Target, a cold shock domain-containing protein from a Chloroflexota bacterium: MLLVSPRSATMLRVVNLPSRTDRATCRSLFGKRLEVPVTTGTIKKVVADRGFGFIAAEDAKEYFFHRGGLDSSLDFDRLTGGERVEFEIEASAKGPRANRVRSA

Starting antibody Fv: VH: EVQLVESGGGLIQPGGSLRLSCVVSGFTISKKEMSWIRQAPGKGLEWVSVILTDGDTFYADSVKGRFTISRDSSQNTLYLQMNSLRAEDTAVYYCARENYKGIAWGQGTLVTVSS VL: DIQMTQSPSPLSASVGDRVTITCQASQDLDDSLNWYQQKPGKAPKLLIHDASTLQAGVPSRFSGSGSGTDFTFTISSLQPEDIATYYCQQRDYPTSTFGGGTKVEIK

Backbone model:
């Protein structure tokens, strides 16, 4: 299985292994579609007035998300906690966060 | 319709105390972050304090230890207890609901601290 | 408290001019910075949130950029209705600080 690594605040081309699961296929530019690790979890807390929240993931970790990281299938203003979601883990300067968050 | 109505301002001597009130309607006060923001006459905006939905409170350094924000959910009312008032606390005080969509505030209540 | 240094103040410009206002923060805010327009006797109106995201219904001549400690607000072509005082505000959870404001006038 070939994997594409997460990245820090700098946009670098790096290939690394994600955690224990998933699927995979890693991409090259030779016509194959790149795969990004998808994780599932449940929205744990919504800080509604600040536009962010946290997801309790099935990997036992908690991931920050910003409302701008939601897919169009979710409306931040309707989130209350308990929603099942899937998302991509994105590296950032303040640690990993959830992006492309969508209903599962 | 969201409404916020401040009251309790007035003229007070330095060292005195006042309690401001803000009655809100159109939303449940405990479900939103509530703030006090002040504006001295002819001056800019100054954030004063916030009470978060979980009840945690935070203050600007200029008022920390002297002002206390609180709320009463049964009366849908926000409070600011102001102690040890100073001349630089003179301002119109606004009760505000702040979120990522903007600020809603009331008409304000004037506090004047003068000898 | 996080200090916010806003400049210029005041600013005088002609209709159609490009107007630029800056804010510097005393610490890294990432993108937790908003821009407001305030007209006399009115509550501040949110124009830009998260440094660069335009609020719905706000004209596209308004824009914001920057991250970290240095932020810029731009009106691409000043209109008469844009006469107001503009404030940056940091909202780096859980507190807040406003900049000193920039009064924009038509000359």
């Amino acid at each position: 299985m070939l994997l594409v690594s997460p990245r820090s605040a700098t946009m670098l081309r790096v290939v690394n292994l994600p955690s224990r699961t998933d699927r995979a296929t890693c991409r090259s530019l030779f016509g194959k579609r790149l795969e990004v690790p998808v994780t599932t979890g449940t929205i744990k807390k919504v800080v509604a007035d600040r536009g962010f929240g946290f997801i309790a993931a099935e990997d036992a970790k908690e991931y920050f998300f910003h409302r701008g990281g939601l897919d169009s299938s979710l409306d931040f203003d309707r989130l209350t906690g308990g929603e099942r979601v899937e998302f991509e883990i994105e590296a950032s300067a303040k640690g990993p966060r959830a992006n492309r968050v969508r209903s599962a | 319709e969201v409404q916020l109505v401040e009251s309790g301002g007035g003229l007070i001597q330095p060292g005195g105390s006042l309690r401001l009130s803000c009655v809100v309607s159109g939303f449940t006060i405990s479900k939103k972050e509530m703030s006090w923001i002040r504006q001295a006459p002819g001056k800019g905006l100054e954030w004063v304090s916030v009470i978060l939905t979980d009840g945690d409170t935070f203050y600007a350094d200029s008022v920390k230890g002297r002002f206390t924000i609180s709320r009463d959910s049964s009366q849908n009312t926000l409070y600011l207890q102001m102690n040890s008032l100073r001349a630089e606390d003179t301002a119109v005080y606004y009760c505000a609901r702040e979120n990522y969509k903007g600020i809603a505030w009331g008409q304000g209540t004037l506090v004047t601290v003068s000898s | 408290d996080i200090q916010m240094t806003q400049s210029p103040s005041p600013l005088s410009a002609s209709v159609g001019d490009r107007v630029t206002i800056t804010c510097q923060a005393s610490q890294d805010l990432d993108d937790s910075l908003n821009w407001y327009q305030q007209k006399p006797g009115k509550a501040p109106k949110l124009l830009i949130h998260d440094a660069s995201t335009l609020q719905a219904g706000v004209p596209s001549r308004f824009s914001g950029s920057g991250s970290g400690t240095d932020f810029t607000f731009t009106i691409s072509s000043l209109q008469p209705e844009d006469i107001a005082t503009y404030y940056c505000q940091q909202r780096d959870y859980p507190t807040s600080t406003f900049g000193g404001g920039t009064k924009v006038e038509i000359k």

The site lay on the target's strands and short helices, where D49, R50 and R67 flanked a hydrophobic patch formed by V47, F52 and F64. Binder residues carry H: (heavy chain) or L: (light chain), target residues have no prefix, and numbering is sequential along each chain. All structures and binding outcomes were computed predictions, and none was measured.

## Step 1

Together, H:K101T, L:D50E, L:P94A and L:T95E lowered predicted affinity. H:K101 had formed a salt bridge with D77, and L:D50 another with R67. L:P94 had hydrogen-bonded to R50 through its backbone, while L:T95 only grazed it. The variant could not be docked reliably, and no single swap could be blamed.

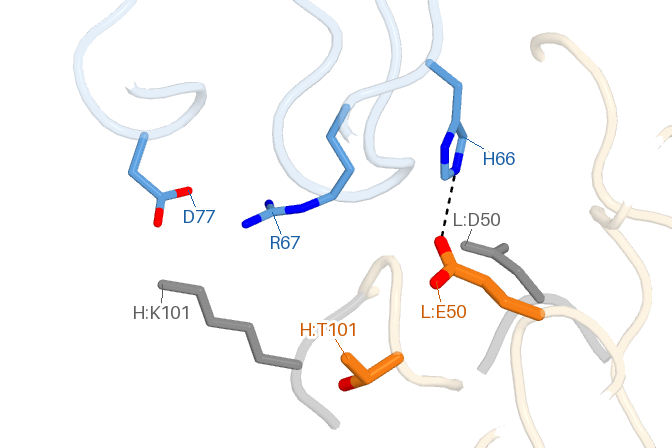
L:D50E and H:K101T near H66, R67 and D77, with old side chains gray, new ones orange and target residues blue. In every panel, a dashed line is a polar contact in that particular model; the text counts only contacts that most of the models share.

## Step 2

The binder was altered by H:E33V, and its predicted grip loosened. This CDR-H1 glutamate had paired with R50, although it also lay near the like-charged D49. No dependable pose emerged, suggesting that the starting arrangement needed the salt bridge.

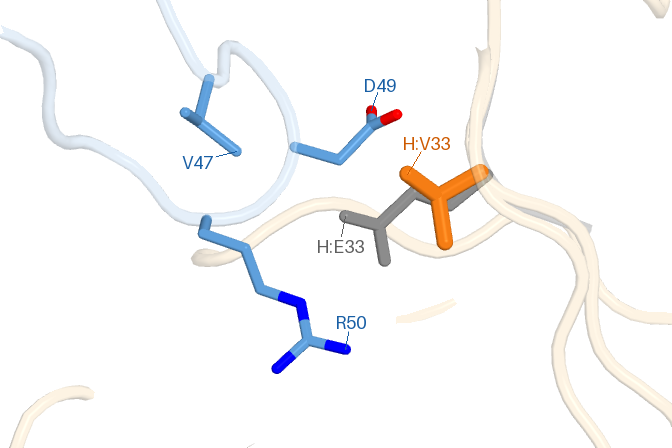
H:E33V overlaid on the earlier pose, beside V47, D49 and R50.

## Step 3

For L:T95P, the computed call was worse. The CDR-L3 threonine had scarcely reached R50, so lost contacts explained little. A second proline beside L:P94 may have distorted the loop, but the pose was too uncertain to tell.

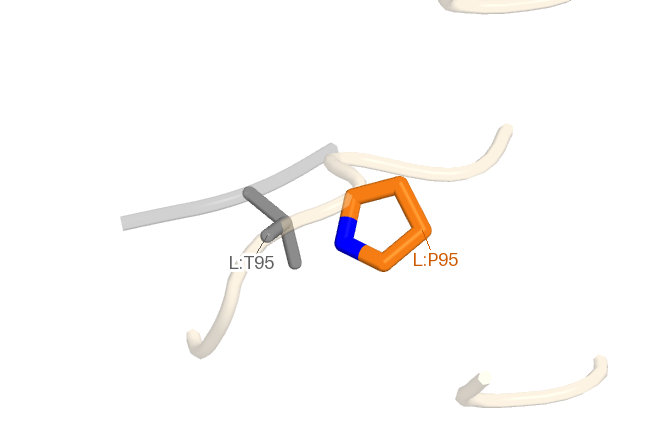
L:T95P overlaid on the earlier pose, with no target residue close enough to draw.

## Step 4

The swap L:Y93V brought a decline in predicted binding. The tyrosine had rested against V47, R50 and F52, a surface that valine was probably too short to cover. No reliable pose was found.

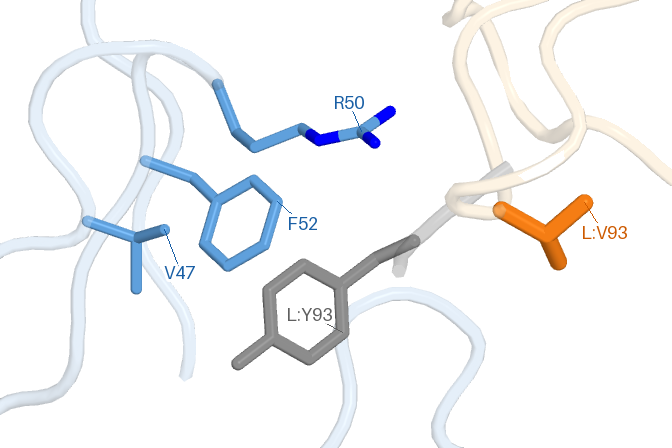
L:Y93V beside V47, R50 and F52.

## Step 5

Taken together, H:E33V, L:D30Y, L:Y93F and L:T95E strongly favored predicted binding, and the variant became the incumbent. The pose shifted. In CDR-L1, where aspartate had hardly touched the target, L:Y30 lay against H66, G68 and G69 and hydrogen-bonded to R97 and N99. L:F93 moved onto F64, S92, K94 and R97, and L:E95 met K94. H:V33 still contacted D49 and R50, without the former charge interactions.

Elsewhere, H:L52 reached V47 and F52, H:K32 paired with D49, and CDR-H3 let go of F76 and D77. Broader aromatic packing plausibly helped, though no swap was isolated. H:E33V had hurt on its own, so its effect may have depended on the pose.

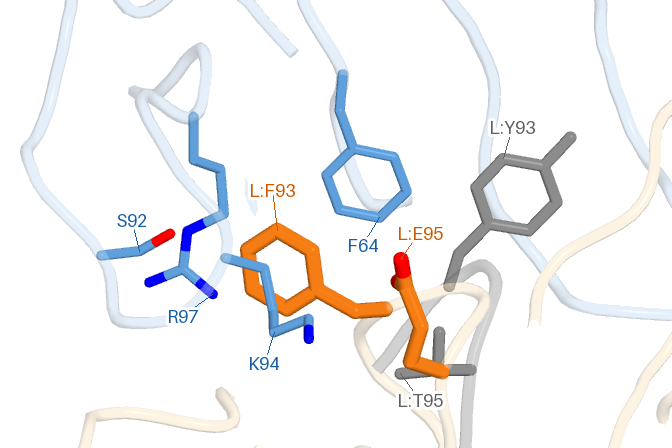
L:Y93F and L:T95E near F64, S92, K94 and R97, with the old binder overlaid on the new pose.

## Step 6

L:P94M reduced predicted affinity, and the incumbent stood. Methionine kept the backbone hydrogen bond to R50 and the contact with F52, but traded F64 for F54. Neighboring L:F93 lost S92 and R97, although L:E95 gained a salt bridge with K94. The rigid proline probably held CDR-L3 in a better shape for this aromatic patch.

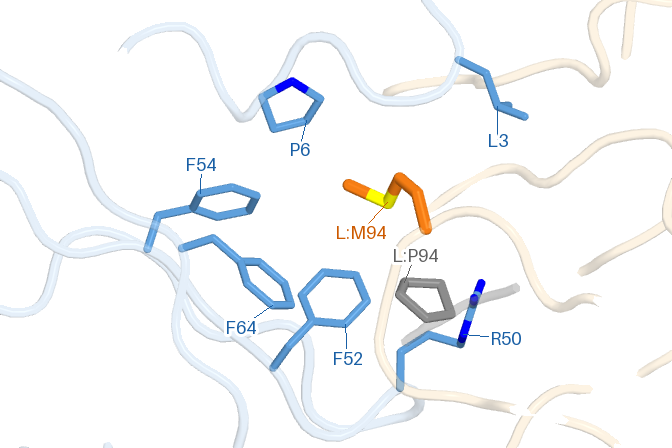
L:P94M among R50, F52, F54 and F64.

## Step 7

With H:V50E, H:E98K, H:N99H and L:P94E, the modelled grip loosened greatly. H:E50 gained a salt bridge with R50, but H:K98 replaced an existing one with a like-charge encounter. H:H99 leaned on D49, and L:E94 left F52 and F64 for F54. Repulsion at R50 and an acid in the hydrophobic patch were both plausible costs.

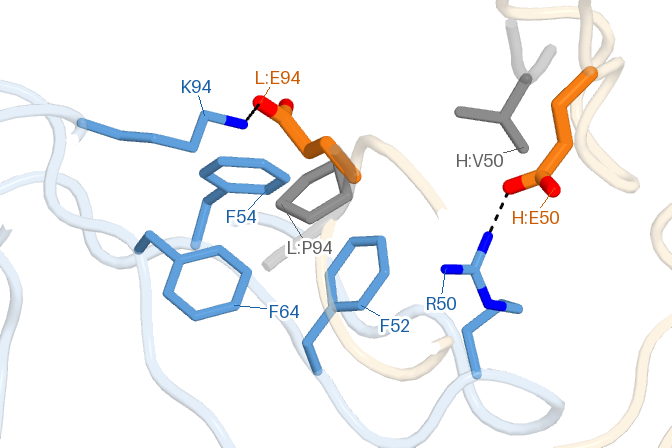
L:P94E and H:V50E near R50, F52, F54, F64 and K94.

## Step 8

For H:V33R, the predicted verdict was far worse. Valine had fitted against D49 and R50, and the variant had no trustworthy pose. Arginine could in principle have paired with D49, but its bulk and positive charge probably conflicted with R50.

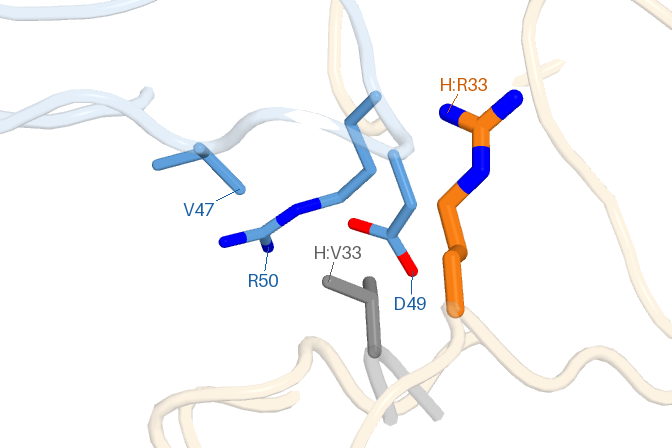
H:V33R beside V47, D49 and R50.

## Step 9

Combining H:V50L, H:L52P, H:E98T and L:D92E produced a steep decline in predicted binding. H:L52 had covered V47 and F52, H:E98 had paired with R50, and L:D92 with R97, while H:V50 had been marginal. Removing both a hydrophobic contact and a charge partner may have been too costly, but no firm pose was available to check.

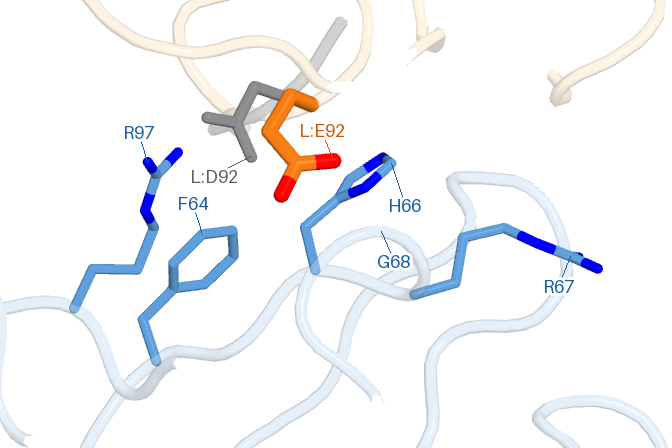
L:D92E overlaid on the earlier pose, near F64, H66, R67 and R97.

## Step 10

Taken on its own, H:L52I favored predicted binding and was carried forward. In CDR-H2, isoleucine kept the contact with V47 but gave up F52, and H:K32 lost its salt bridge with D49. These losses did not explain the gain, although a β-branched side chain may have suited the local backbone.

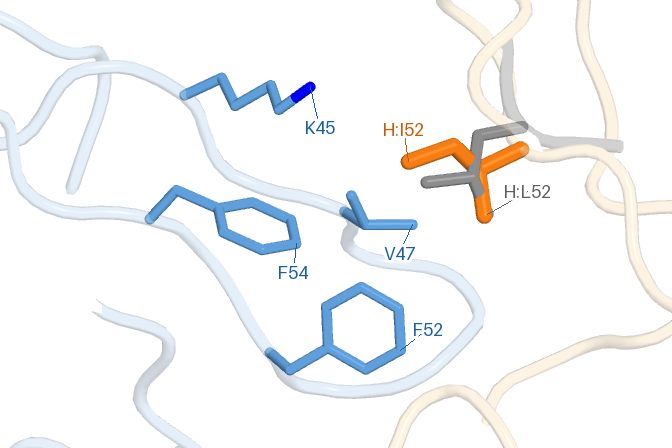
H:L52I near K45, V47, F52 and F54.

## Step 11

H:D56Y, H:Y100N, L:R91K and L:P94K sharply lowered predicted affinity. The swaps removed the acid paired with K45, the tyrosine whose backbone bonded to D49, and the proline on F52 and F64. Position L:91 remained positive, as it had been beside R50. No pose could be assigned with confidence, and the cause stayed unresolved.

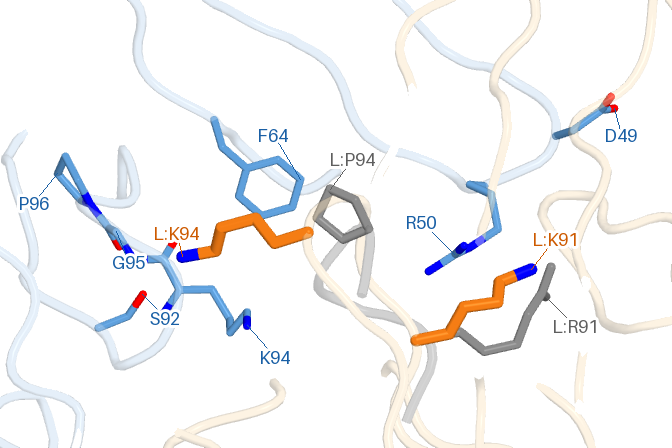
L:P94K and L:R91K overlaid on the earlier pose, near D49, R50, F64 and K94.

## Step 12

The binder received L:Y30L, L:F93D, L:E95D and L:S96Q, and its computed grip weakened greatly. In a shifted pose, L:L30 retained only G68, and L:D93 merely brushed the surface that phenylalanine had covered. L:D95 formed a salt bridge with K94 and L:Q96 a hydrogen bond to R50, but these apparently could not replace the aromatic packing.

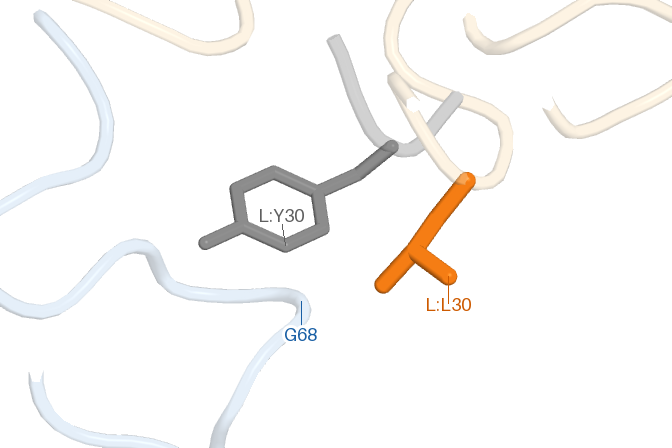
L:Y30L near G68, with the old binder overlaid on the new pose.

## Step 13

For L:Y30D, L:R91K, L:D92L and L:S96Y, the computed call was far worse. The pose moved, and L:D30 found no lasting contact. L:L92 stayed on H66 but could not pair with R97, L:K91 grazed R50 and H66, and L:Y96 gained a hydrogen bond to R50. As in step 12, extra contact with R50 did not rescue a design lacking L:Y30.

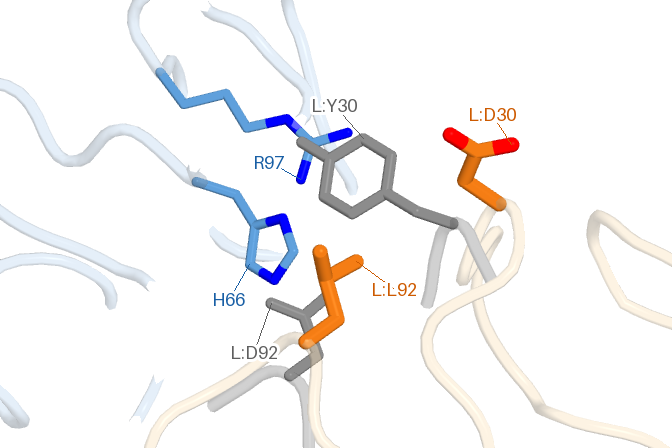
L:Y30D and L:D92L near H66 and R97, with the old binder overlaid on the new pose.

## Step 14

The swap L:R91M improved predicted binding and gave a new incumbent. Arginine had placed a positive charge close to R50, whereas methionine nestled against that residue and hydrogen-bonded to it through the backbone. H:N99 gained a hydrogen bond to D49 as H:V33 lost one, and H:Y100 reached R50. Relief of repulsion was the likely benefit, one that lysine could not have offered in steps 11 and 13.

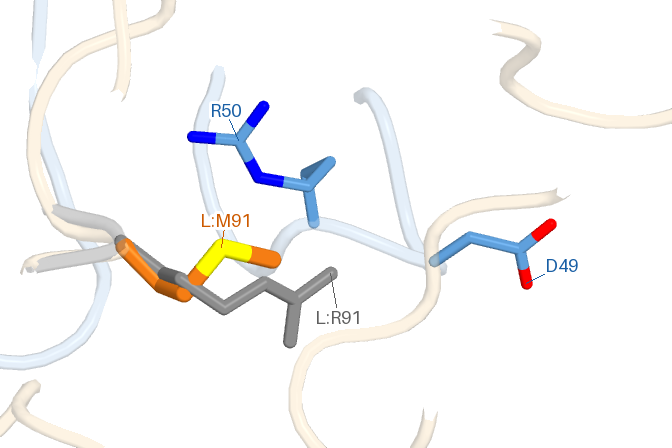
L:R91M beside D49 and R50.

## Step 15

As a group, H:V50E, H:I52F, H:Y100R and L:S32L strongly disfavored predicted binding. H:E50 again paired with R50, and H:F52 touched the target's F52 instead of V47. H:R100 reached D77 but brought a like charge near R67. L:L32 lay against H66 and R67, without serine's hydrogen bond to H66. Repulsion and lost hydrogen bonds, including that from H:N99 to D49, may have outweighed the new salt bridges.

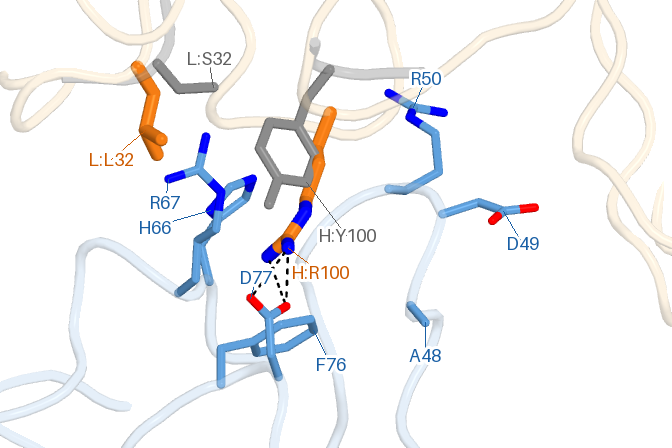
H:Y100R and L:S32L near D49, R50, H66, R67 and D77, with the old binder overlaid on the new pose.

## Step 16

L:D28E, L:Y30H, L:D92N and L:F93L lowered predicted affinity. L:E28 lost the backbone bond to R97, and L:N92 offered R97 a hydrogen bond in place of a salt bridge. L:H30 touched only G68, while L:L93 kept R50 and F64 but lost S92, K94 and R97. Every swap thus eroded the hold on R97, a plausible shared cause.

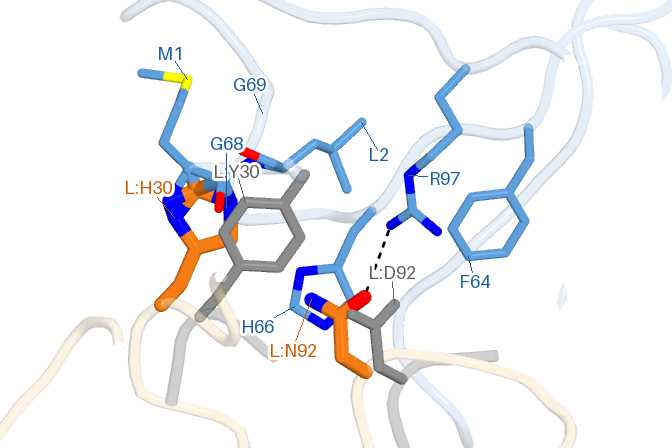
L:Y30H and L:D92N near F64, H66, G68, G69 and R97.

## Step 17

After H:N99S, L:Y30L, L:D50T and L:S96F, the predicted grip was much looser. H:N99 had hydrogen-bonded to D49, L:D50 had paired with R67, and L:Y30 had spanned H66 to N99, while L:S96 had contributed little. Several anchors were altered at once, and the variant had no credible pose.

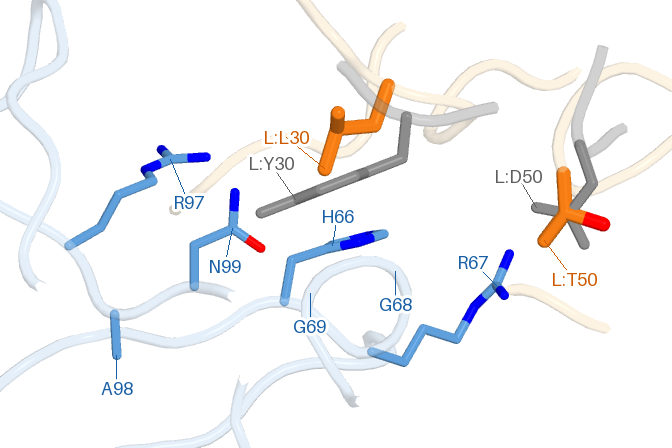
L:Y30L and L:D50T near H66, R67, G68, G69, R97 and N99.

## Best design

The step 14 incumbent was the best overall, with a confidently modelled interface and far better predicted binding than the start. It carried H:E33V, H:L52I, L:D30Y, L:R91M, L:Y93F and L:T95E.

Final sequence: VH: EVQLVESGGGLIQPGGSLRLSCVVSGFTISKKVMSWIRQAPGKGLEWVSVIITDGDTFYADSVKGRFTISRDSSQNTLYLQMNSLRAEDTAVYYCARENYKGIAWGQGTLVTVSS VL: DIQMTQSPSPLSASVGDRVTITCQASQDLYDSLNWYQQKPGKAPKLLIHDASTLQAGVPSRFSGSGSGTDFTFTISSLQPEDIATYYCQQMDFPESTFGGGTKVEIK

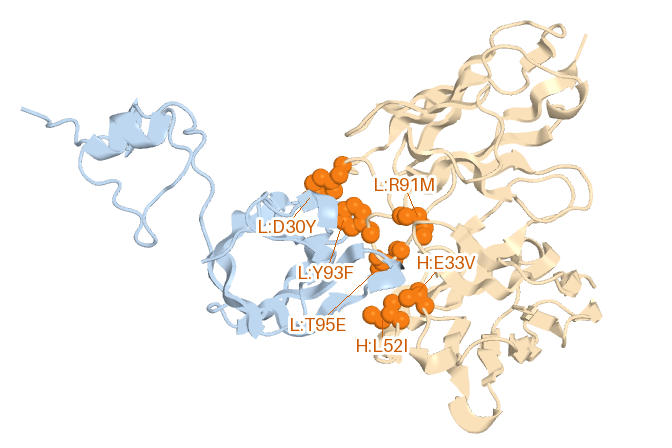
The final complex, with the target pale blue, the binder pale orange and side chains that differ from the start as orange spheres.

## What the target wanted

The predictions favored surrounding R50 with uncharged side chains at H:33 and L:91, backbone hydrogen bonds from CDR-L3, and an acid at H:98. H:N99 and H:Y100 held the adjacent D49. The hydrophobic patch suited isoleucine at H:52 against V47 and proline at L:94 against F52 and F64. Tyrosine at L:30 and phenylalanine at L:93 extended the interface across R97, although the evidence for both came from combined swaps. Acids met the surrounding basic residues: H:D54 and H:D56 at K45, L:D50 at R67, L:D92 at R97, and H:D61 and L:D1 at K94.

The predictions disfavored positive charge beside R50, replacement of L:P94, and smaller side chains at L:30 or L:93. Designs that added a salt bridge while giving up established packing were repeatedly predicted to bind less well.